The target is a SIS (sugar isomerase) domain-containing protein from Lactobacillaceae, possibly just one domain of the full protein. The site is a strand, the loop that follows it, and a neighbouring helix near the C-terminus.

Target sequence: MISNAENVLFFGIGTSGILAQYGARQFSNFGVNSVYNIDLFYPLPQKIHNDTNQIAIMLSVSGETPEIVNRAISLKAEGFHVISITNNNYSTLAKVSELNFSYNIKPEIIKETLNITTQIPVIFILESLARNAKD

The starting design is a minibinder of 92 residues: SEEEFEELLEELEEMEEKAEEIVEEAEEDDDDLEGLDEDDVEILLKYLGLFMEVFRRRIKLAFQGKPTNVSMDFQITNKVLRILFRYIIRQQ

Folding the sequences together gives this model.
Amino acid sequence: MISNAENVLFFGIGTSGILAQYGARQFSNFGVNSVYNIDLFYPLPQKIHNDTNQIAIMLSVSGETPEIVNRAISLKAEGFHVISITNNNYSTLAKVSELNFSYNIKPEIIKETLNITTQIPVIFILESLARNAKD
Amino acid sequence: SEEEFEELLEELEEMEEKAEEIVEEAEEDDDDLEGLDEDDVEILLKYLGLFMEVFRRRIKLAFQGKPTNVSMDFQITNKVLRILFRYIIRQQ
Repeated sequence: MISNAENVLFFGIGTSGILAQYGARQFSNFGVNSVYNIDLFYPLPQKIHNDTNQIAIMLSVSGETPEIVNRAISLKAEGFHVISITNNNYSTLAKVSELNFSYNIKPEIIKETLNITTQIPVIFILESLARNAKD
Repeated sequence: SEEEFEELLEELEEMEEKAEEIVEEAEEDDDDLEGLDEDDVEILLKYLGLFMEVFRRRIKLAFQGKPTNVSMDFQITNKVLRILFRYIIRQQ
């Protein structure tokens, strides 16, 4: 699965974007070609999406971040295996993903706009995924 | 084996109950962690180890094609980590 992937792509915004960088580094440390994408509006190089075993890992705490959800749908339509990491396993992102990992912590949102829910579980999930990529 | 995994799940459930009790007592005490001893810390560490092993095995099963939605509850796990960090600071 992941160990057979030519590329593993990571997507996230804000803090999740920083964690996407972390995930890419962890996968590289375990011998998997990986890259994170900080510009969600740029198309992928054509040569990458010609491979039948390409994986996209989408990071969104709420699972409702519009830019991440829209990108996941687009990537799935292009034949990517879409994996999500969310706090909510009933979210839109989780539902459109081929495989979802959720950590279900009580949300902490300030003034309905600033999500400060801890993302320590995301780090745990990312490292665990990287370690399983060798198997 | 399936039997080994089910035994691991039962052990995790037992240790999670013990860990939850320790967390609840620590959260109710404003002079936090004075009631936390080495036996409590060993329970919290064992809980974390079991939780990580169960989660790792569920991730591995998902890579083998089932299930497609892996959901673990990190609420207690996160609180345990916070308590252990505070305990380490207290020891200094």

Its second helix lies against the target helix around Phe124, its short strand pairs with target residues 100 to 102, and its third helix meets the target loop around Ile105. Every substitution below is in the binder, and each mutant is compared with the parent, the best design up to that point. All structures and binding effects are computed estimates, which only experiments could confirm.

What happens with p.Val70Lys, in the binder's strand? The mutant is a poorer predicted binder. Val70 makes backbone hydrogen bonds with target Asn100 and Ser102 and rests its side chain on Phe101. With lysine, the model cannot place the binder reliably. A long, charged side chain is probably a poor substitute for compact, strand-forming valine against an aromatic ring.

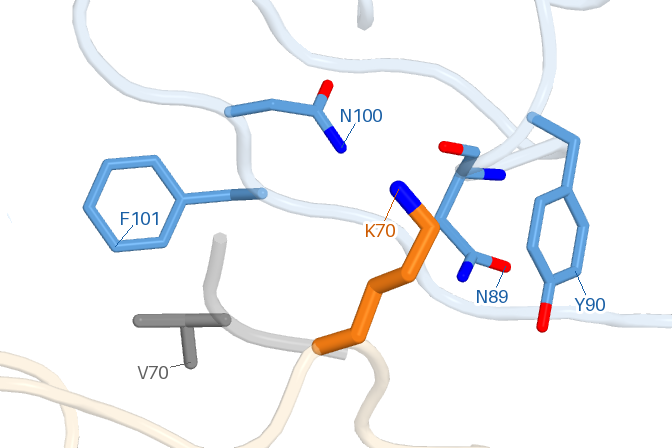
p.Val70Lys is overlaid on the parent's pose near target Asn100 and Phe101, with the old side chain gray, the new one orange and target residues blue. These views use one predicted model apiece and draw its polar contacts as dashes; a bond that most other predictions lack is treated as absent in the text.

How does p.Thr68Lys fare, in the loop just before the strand? Predicted binding is about the same, so the parent stays. Lysine keeps threonine's backbone hydrogen bond with target Asn100 and adds a contact with Glu98. The charges are complementary, but such pairings often yield little when water competes for both partners.

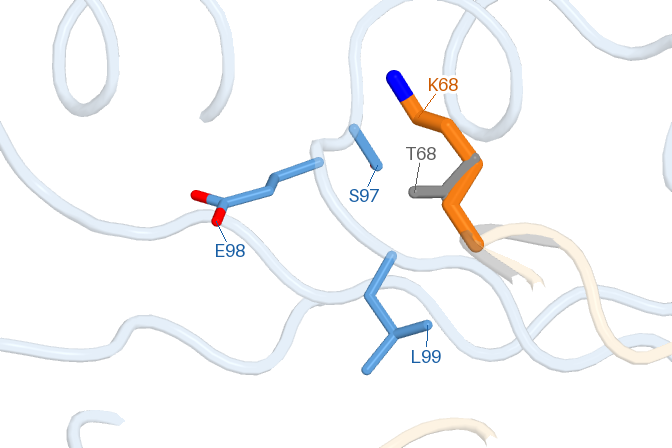
p.Thr68Lys is shown with target Ser97, Glu98 and Leu99.

What does p.Phe74Val do in the third helix? The calculation disfavors it. Phe74 shares a backbone hydrogen bond with target Tyr103, and its ring sits among Tyr103, Ile105, Pro121 and Phe124. The valine mutant has no dependable docked structure. Valine is hydrophobic too, but it is likely too short to fill the space between the target's loop and helix.

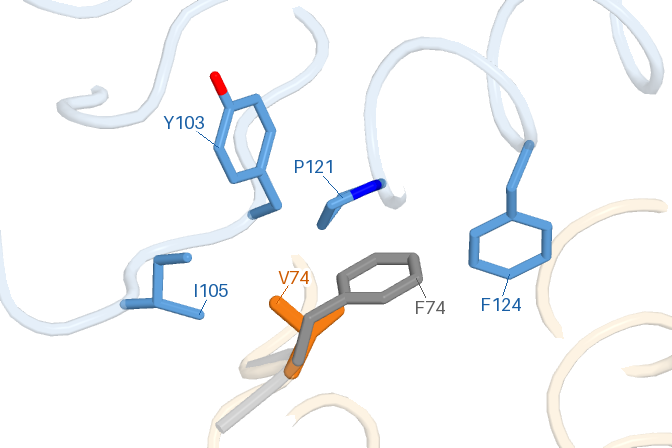
p.Phe74Val is shown among target Tyr103, Ile105, Pro121 and Phe124.

How does p.Met52Leu, in the second helix, compare? The calculation has no real preference, and methionine is kept. Both side chains lie against target Phe124, which suggests that either medium-sized hydrophobic residue can cover this part of the ring.

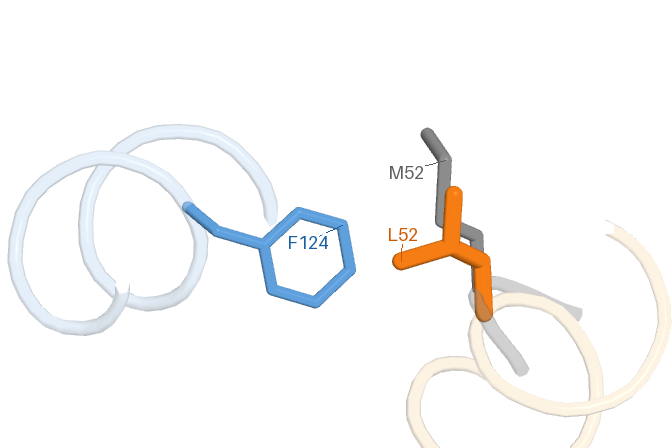
p.Met52Leu is shown beside target Phe124.

What about the same exchange in the strand, p.Met72Leu? This mutant is less likely to bind, by the model. Met72 hydrogen-bonds through its backbone to target Ser102 and Asn104, whereas the leucine mutant's placement is uncertain. Leucine offers the same backbone groups, so these contacts do not explain the loss.

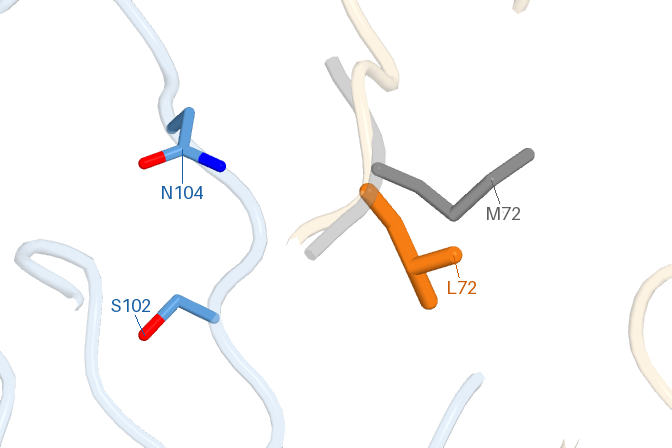
p.Met72Leu is shown with target Ser102 and Asn104.

What comes of combining p.Asn69Leu in the strand with p.Phe74Ile and p.Leu81Ile in the third helix? Together they make a poorer predicted binder, with no reliable binding arrangement. In the parent, Asn69 hydrogen-bonds to target Asn100, Phe74 lies between the target's loop and helix, and Leu81 has no lasting target contact. Leucine lacks asparagine's polar amide and isoleucine lacks phenylalanine's ring. Either loss could matter, but no single substitution can be blamed.

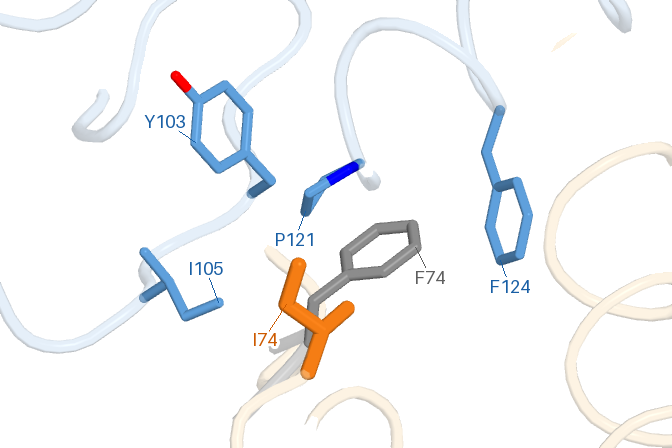
p.Phe74Ile is shown among target Tyr103, Ile105, Pro121 and Phe124.

How is p.Phe74Thr received on its own? It is disfavored by the calculation, which cannot settle on a trustworthy complex. Threonine is about the size of valine and carries a hydroxyl. It would probably leave much of the ring's space beside target Pro121 and Phe124 empty, while bringing a polar group into hydrophobic surroundings.

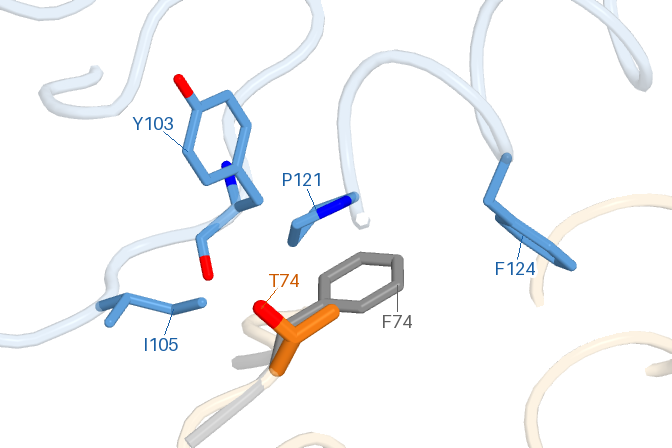
p.Phe74Thr is overlaid on the parent's pose among target Tyr103, Ile105, Pro121 and Phe124.

What follows from p.Ser71Pro, within the strand? By the model, binding becomes less likely. Ser71 touches target Asn89 and hydrogen-bonds to Asn104; with proline, the docking is uncertain. Proline has neither a hydroxyl nor a backbone NH, and its rigid ring may distort the strand between residues 70 and 72, both of which pair with the target.

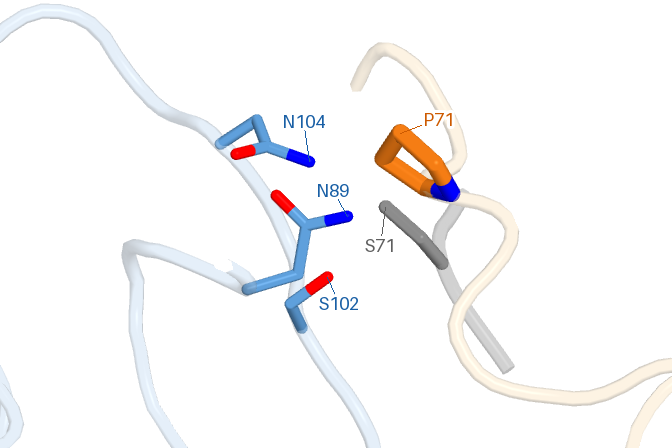
p.Ser71Pro is shown with target Asn89, Ser102 and Asn104.

Where does p.Val70Ala leave the design? It is a poorer predicted binder than the parent, and no convincing complex emerges. Alanine could in principle keep the backbone bonds to target Asn100 and Ser102, but it offers Phe101 only a methyl group. Taken with the lysine mutant, this suggests that valine's branched hydrophobic shape and its preference for strands both help.

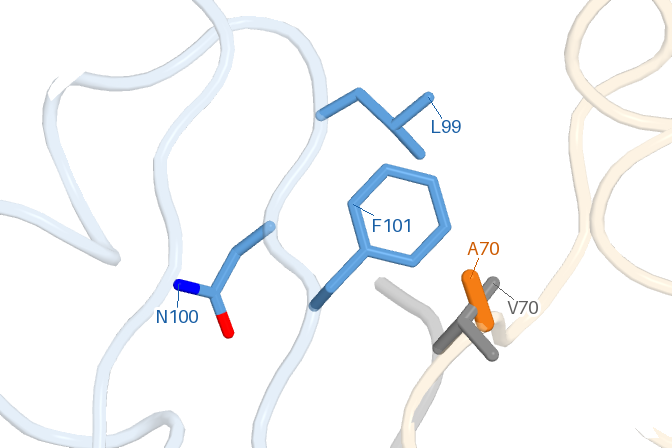
p.Val70Ala is shown with target Leu99, Asn100 and Phe101.

What is the effect of p.Gln75Glu in the third helix? The mutant is about as likely to bind as the parent, by the model, and is not carried forward. Glutamate, like glutamine, hydrogen-bonds to the backbone of target Lys106. Both can accept a hydrogen bond, and the added negative charge brings no evident benefit.

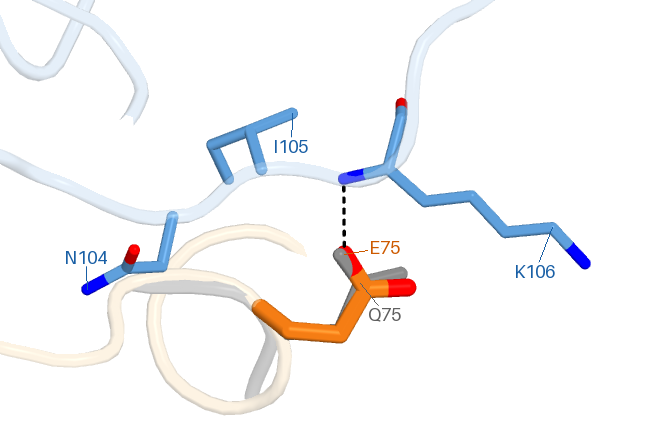
p.Gln75Glu is shown with target Asn104, Ile105 and Lys106.

How does p.Leu81Phe, farther along that helix, turn out? Predicted binding is essentially unchanged, and leucine remains. Neither side chain maintains a contact with the target, so the aromatic ring apparently has no surface to cover.

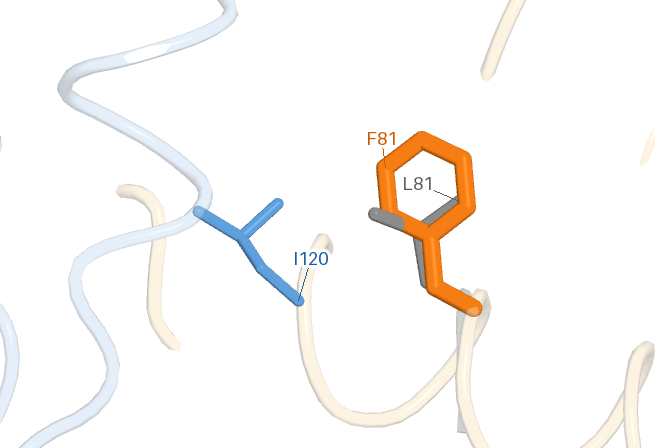
p.Leu81Phe is shown with target Ile120.

What do p.Phe63Trp in the second helix, p.Thr68Asn in the loop and p.Asn78Tyr in the third helix do together? The mutant is a better predicted binder and becomes the parent, with all three substitutions.

Phe63 touches target Ile2, Leu99, Leu129 and Asn132. Tryptophan gives up Leu99, keeps the others, reaches Phe27 and Ala133, and hydrogen-bonds to the backbone of Asn132, a bond that its ring NH can supply. Asn68 retains the backbone bond with target Asn100. Asn78 meets only target Ile105, while Tyr78 extends to Thr118 and Ile120 as well. Broader coverage of hydrophobic surface by the two aromatic residues is a plausible reason for the gain, though their separate shares are unknown.

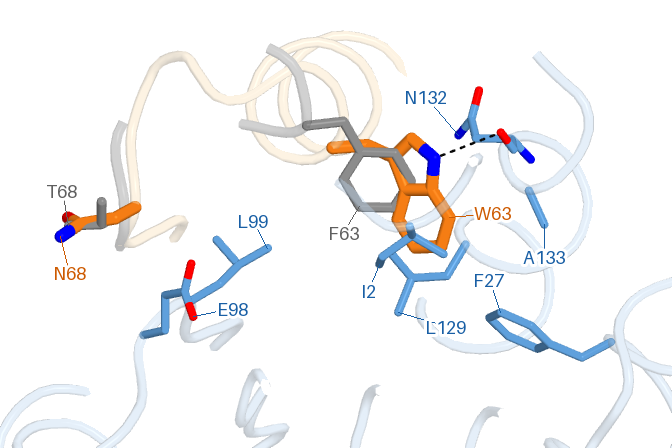
p.Phe63Trp and p.Thr68Asn are shown with target Ile2, Phe27, Glu98, Leu99, Leu129, Asn132 and Ala133.

How does this parent respond to p.Phe74Pro? The mutant is a far poorer predicted binder. Here Phe74 contacts target Tyr103, Ile105 and Pro121 and keeps its backbone bond with Tyr103, while the proline mutant cannot be positioned with confidence. Proline removes both the aromatic ring and the backbone NH, so it probably undermines packing and hydrogen bonding at once.

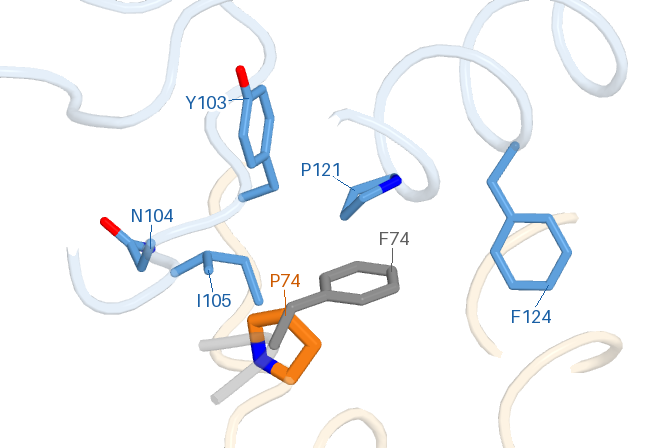
p.Phe74Pro is shown among target Tyr103, Asn104, Ile105, Pro121 and Phe124.

What does the model make of p.Asn69Tyr in the strand? It finds the mutant less likely to bind. Tyrosine leans on target Asn100 but loses the hydrogen bond that asparagine makes there. Elsewhere, binder Ser71 trades its contact with target Asn89 for a hydrogen bond to Ser102, and binder Ala62 meets target Leu99. These gains apparently do not make up for the loss of a short polar partner for Asn100.

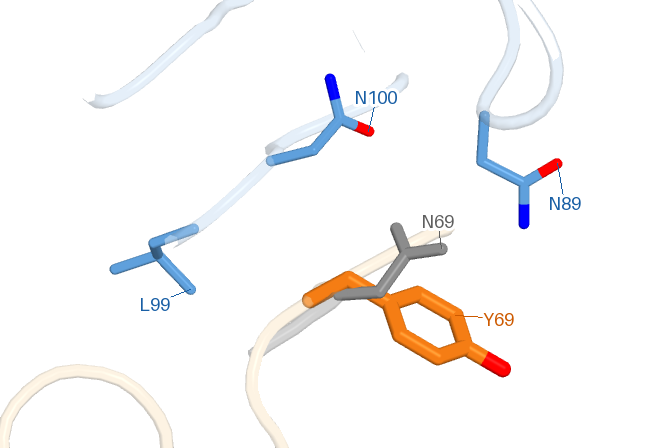
p.Asn69Tyr is shown with target Asn89, Leu99 and Asn100.

What is the result of p.Ile59Tyr, in the second helix? The substitution is disfavored by the calculation. Ile59 nestles among target Phe101, Phe124, Ile125, Ser128 and Leu129. Tyrosine retains only Phe101 and Leu129 from that group and adds Asn132. Binder Phe55 and Trp63 pick up some new contacts, but Trp63 loses target Leu129, Asn132 and Ala133. The ring seems too bulky for this spot, shifting its neighbour out of place.

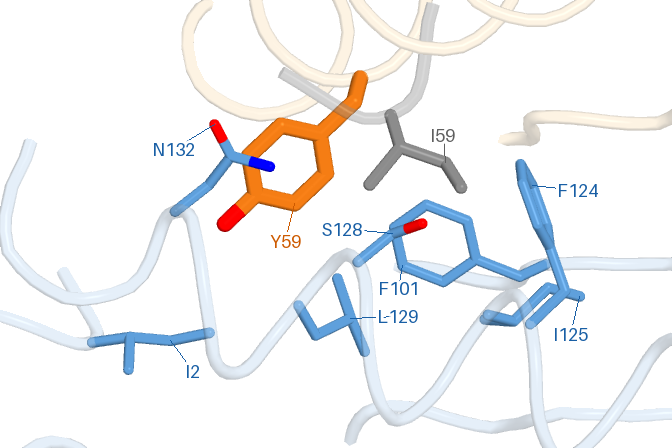
p.Ile59Tyr is shown with target Ile2, Phe101, Phe124, Ile125, Ser128, Leu129 and Asn132.

What does p.Met72Asn bring to the strand? The mutant is much less likely to bind, by the model. Methionine's backbone bonds to target Ser102 and Asn104 give way to an uncertain placement. Again the contacts offer no explanation. Since leucine is also disfavored, methionine's long, unbranched side chain may help hold this part of the binder in shape.

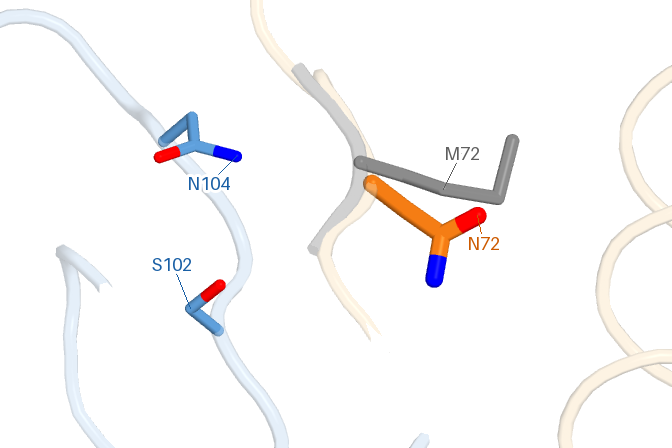
p.Met72Asn is shown with target Ser102 and Asn104.

And how does p.Phe74Trp fare? The calculation favors it, and it is carried into the parent. Tryptophan keeps the backbone bond with target Tyr103 and the packing on Tyr103 and Pro121, exchanging Ile105 for Phe124. Binder Asn69 also gains packing against target Asn100, while binder Met72 loses its bond to target Asn104. The broader ring probably spans the gap from loop to helix more fully, consistent with the poorer predictions for smaller residues here.

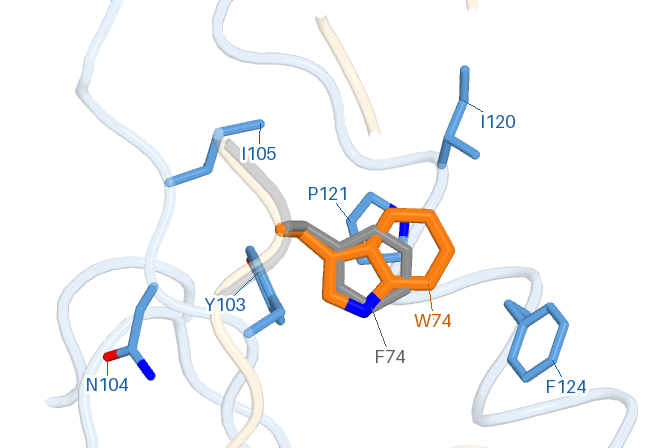
p.Phe74Trp is shown among target Tyr103, Asn104, Ile105, Ile120, Pro121 and Phe124.

What difference does p.Ile59Val make? It gives a poorer predicted binder. Valine is only one carbon smaller, yet it touches just target Phe101, losing Phe124, Ile125, Ser128 and Leu129. With tyrosine also disfavored, this position appears to need a close match in size, and isoleucine is long enough to reach the target helix without crowding it.

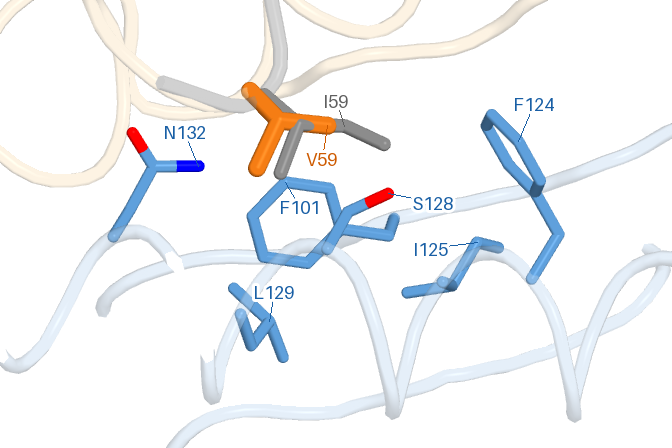
p.Ile59Val is shown with target Phe101, Phe124, Ile125, Ser128, Leu129 and Asn132.

How does p.Arg56Tyr, in the second helix, compare? This mutant is more likely to bind, by the model, and replaces the parent. Arg56 only grazes target Phe124 and Ser128, whereas tyrosine lies against both and hydrogen-bonds to Asn132. Binder Trp63 also gains a backbone hydrogen bond with target Ser3, and binder Pro67 meets target Ile2. Tyrosine likely suits this mixed surface because it offers a ring to the hydrophobic part and a hydroxyl to the polar part.

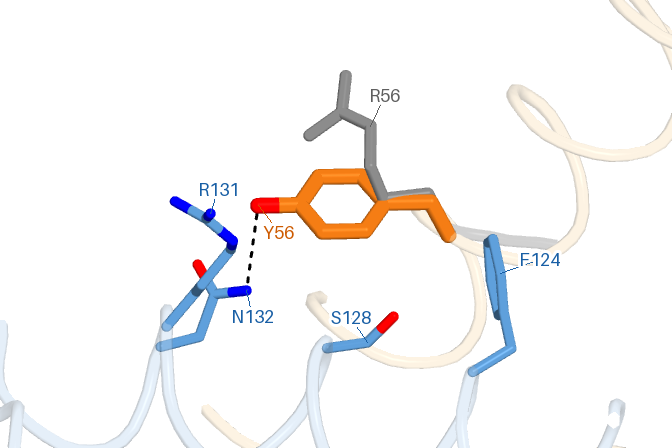
p.Arg56Tyr is shown with target Phe124, Ser128, Arg131 and Asn132.

The best design overall carries p.Arg56Tyr, p.Phe63Trp, p.Thr68Asn, p.Phe74Trp and p.Asn78Tyr. It is a far better predicted binder than the starting design, and its interface is modelled with confidence.

Final sequence: SEEEFEELLEELEEMEEKAEEIVEEAEEDDDDLEGLDEDDVEILLKYLGLFMEVFYRRIKLAWQGKPNNVSMDWQITYKVLRILFRYIIRQQ

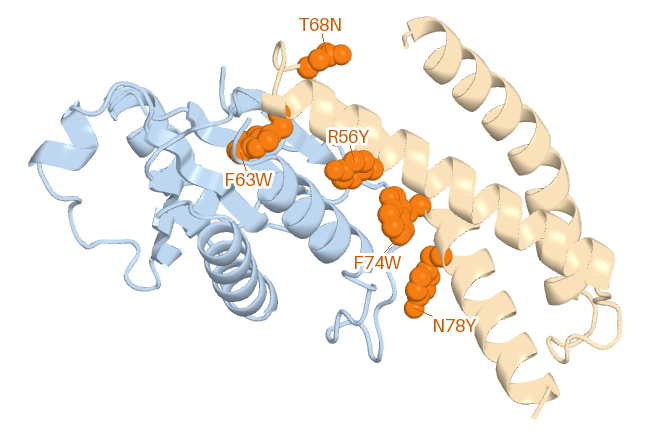
The whole final complex is shown with the target pale blue, the binder pale orange and the side chains that differ from the start as orange spheres.

For this target, the predictions favor a paired strand flanked by well-fitted hydrophobic side chains. In the binder's strand, they favor Val70 against target Phe101, polar Asn69 and Ser71 beside target Asn100 and Asn104, and methionine at 72. Along the second helix, binder Met52 and Phe55 cover target Phe124, Ile59 fits between the target's strand and helix, and Tyr56 combines ring packing with a hydrogen bond to target Asn132. In the third helix, position 74 does best with tryptophan, against target Tyr103, Pro121 and Phe124. Binder Trp63, near target Ile2, Phe27 and Leu129, and binder Tyr78, near target Ile105 and Ile120, extend the interface, although they are favored only as part of a combined change.

The predictions argue against proline at binder positions 71 and 74, small side chains at 74, lysine or alanine at 70, tyrosine at 69, leucine or asparagine at 72, and either tyrosine or valine at 59. The individual substitutions tried at 52, 68, 75 and 81 make little computed difference. Added bulk is favored where there is target surface within reach and room to lie against it.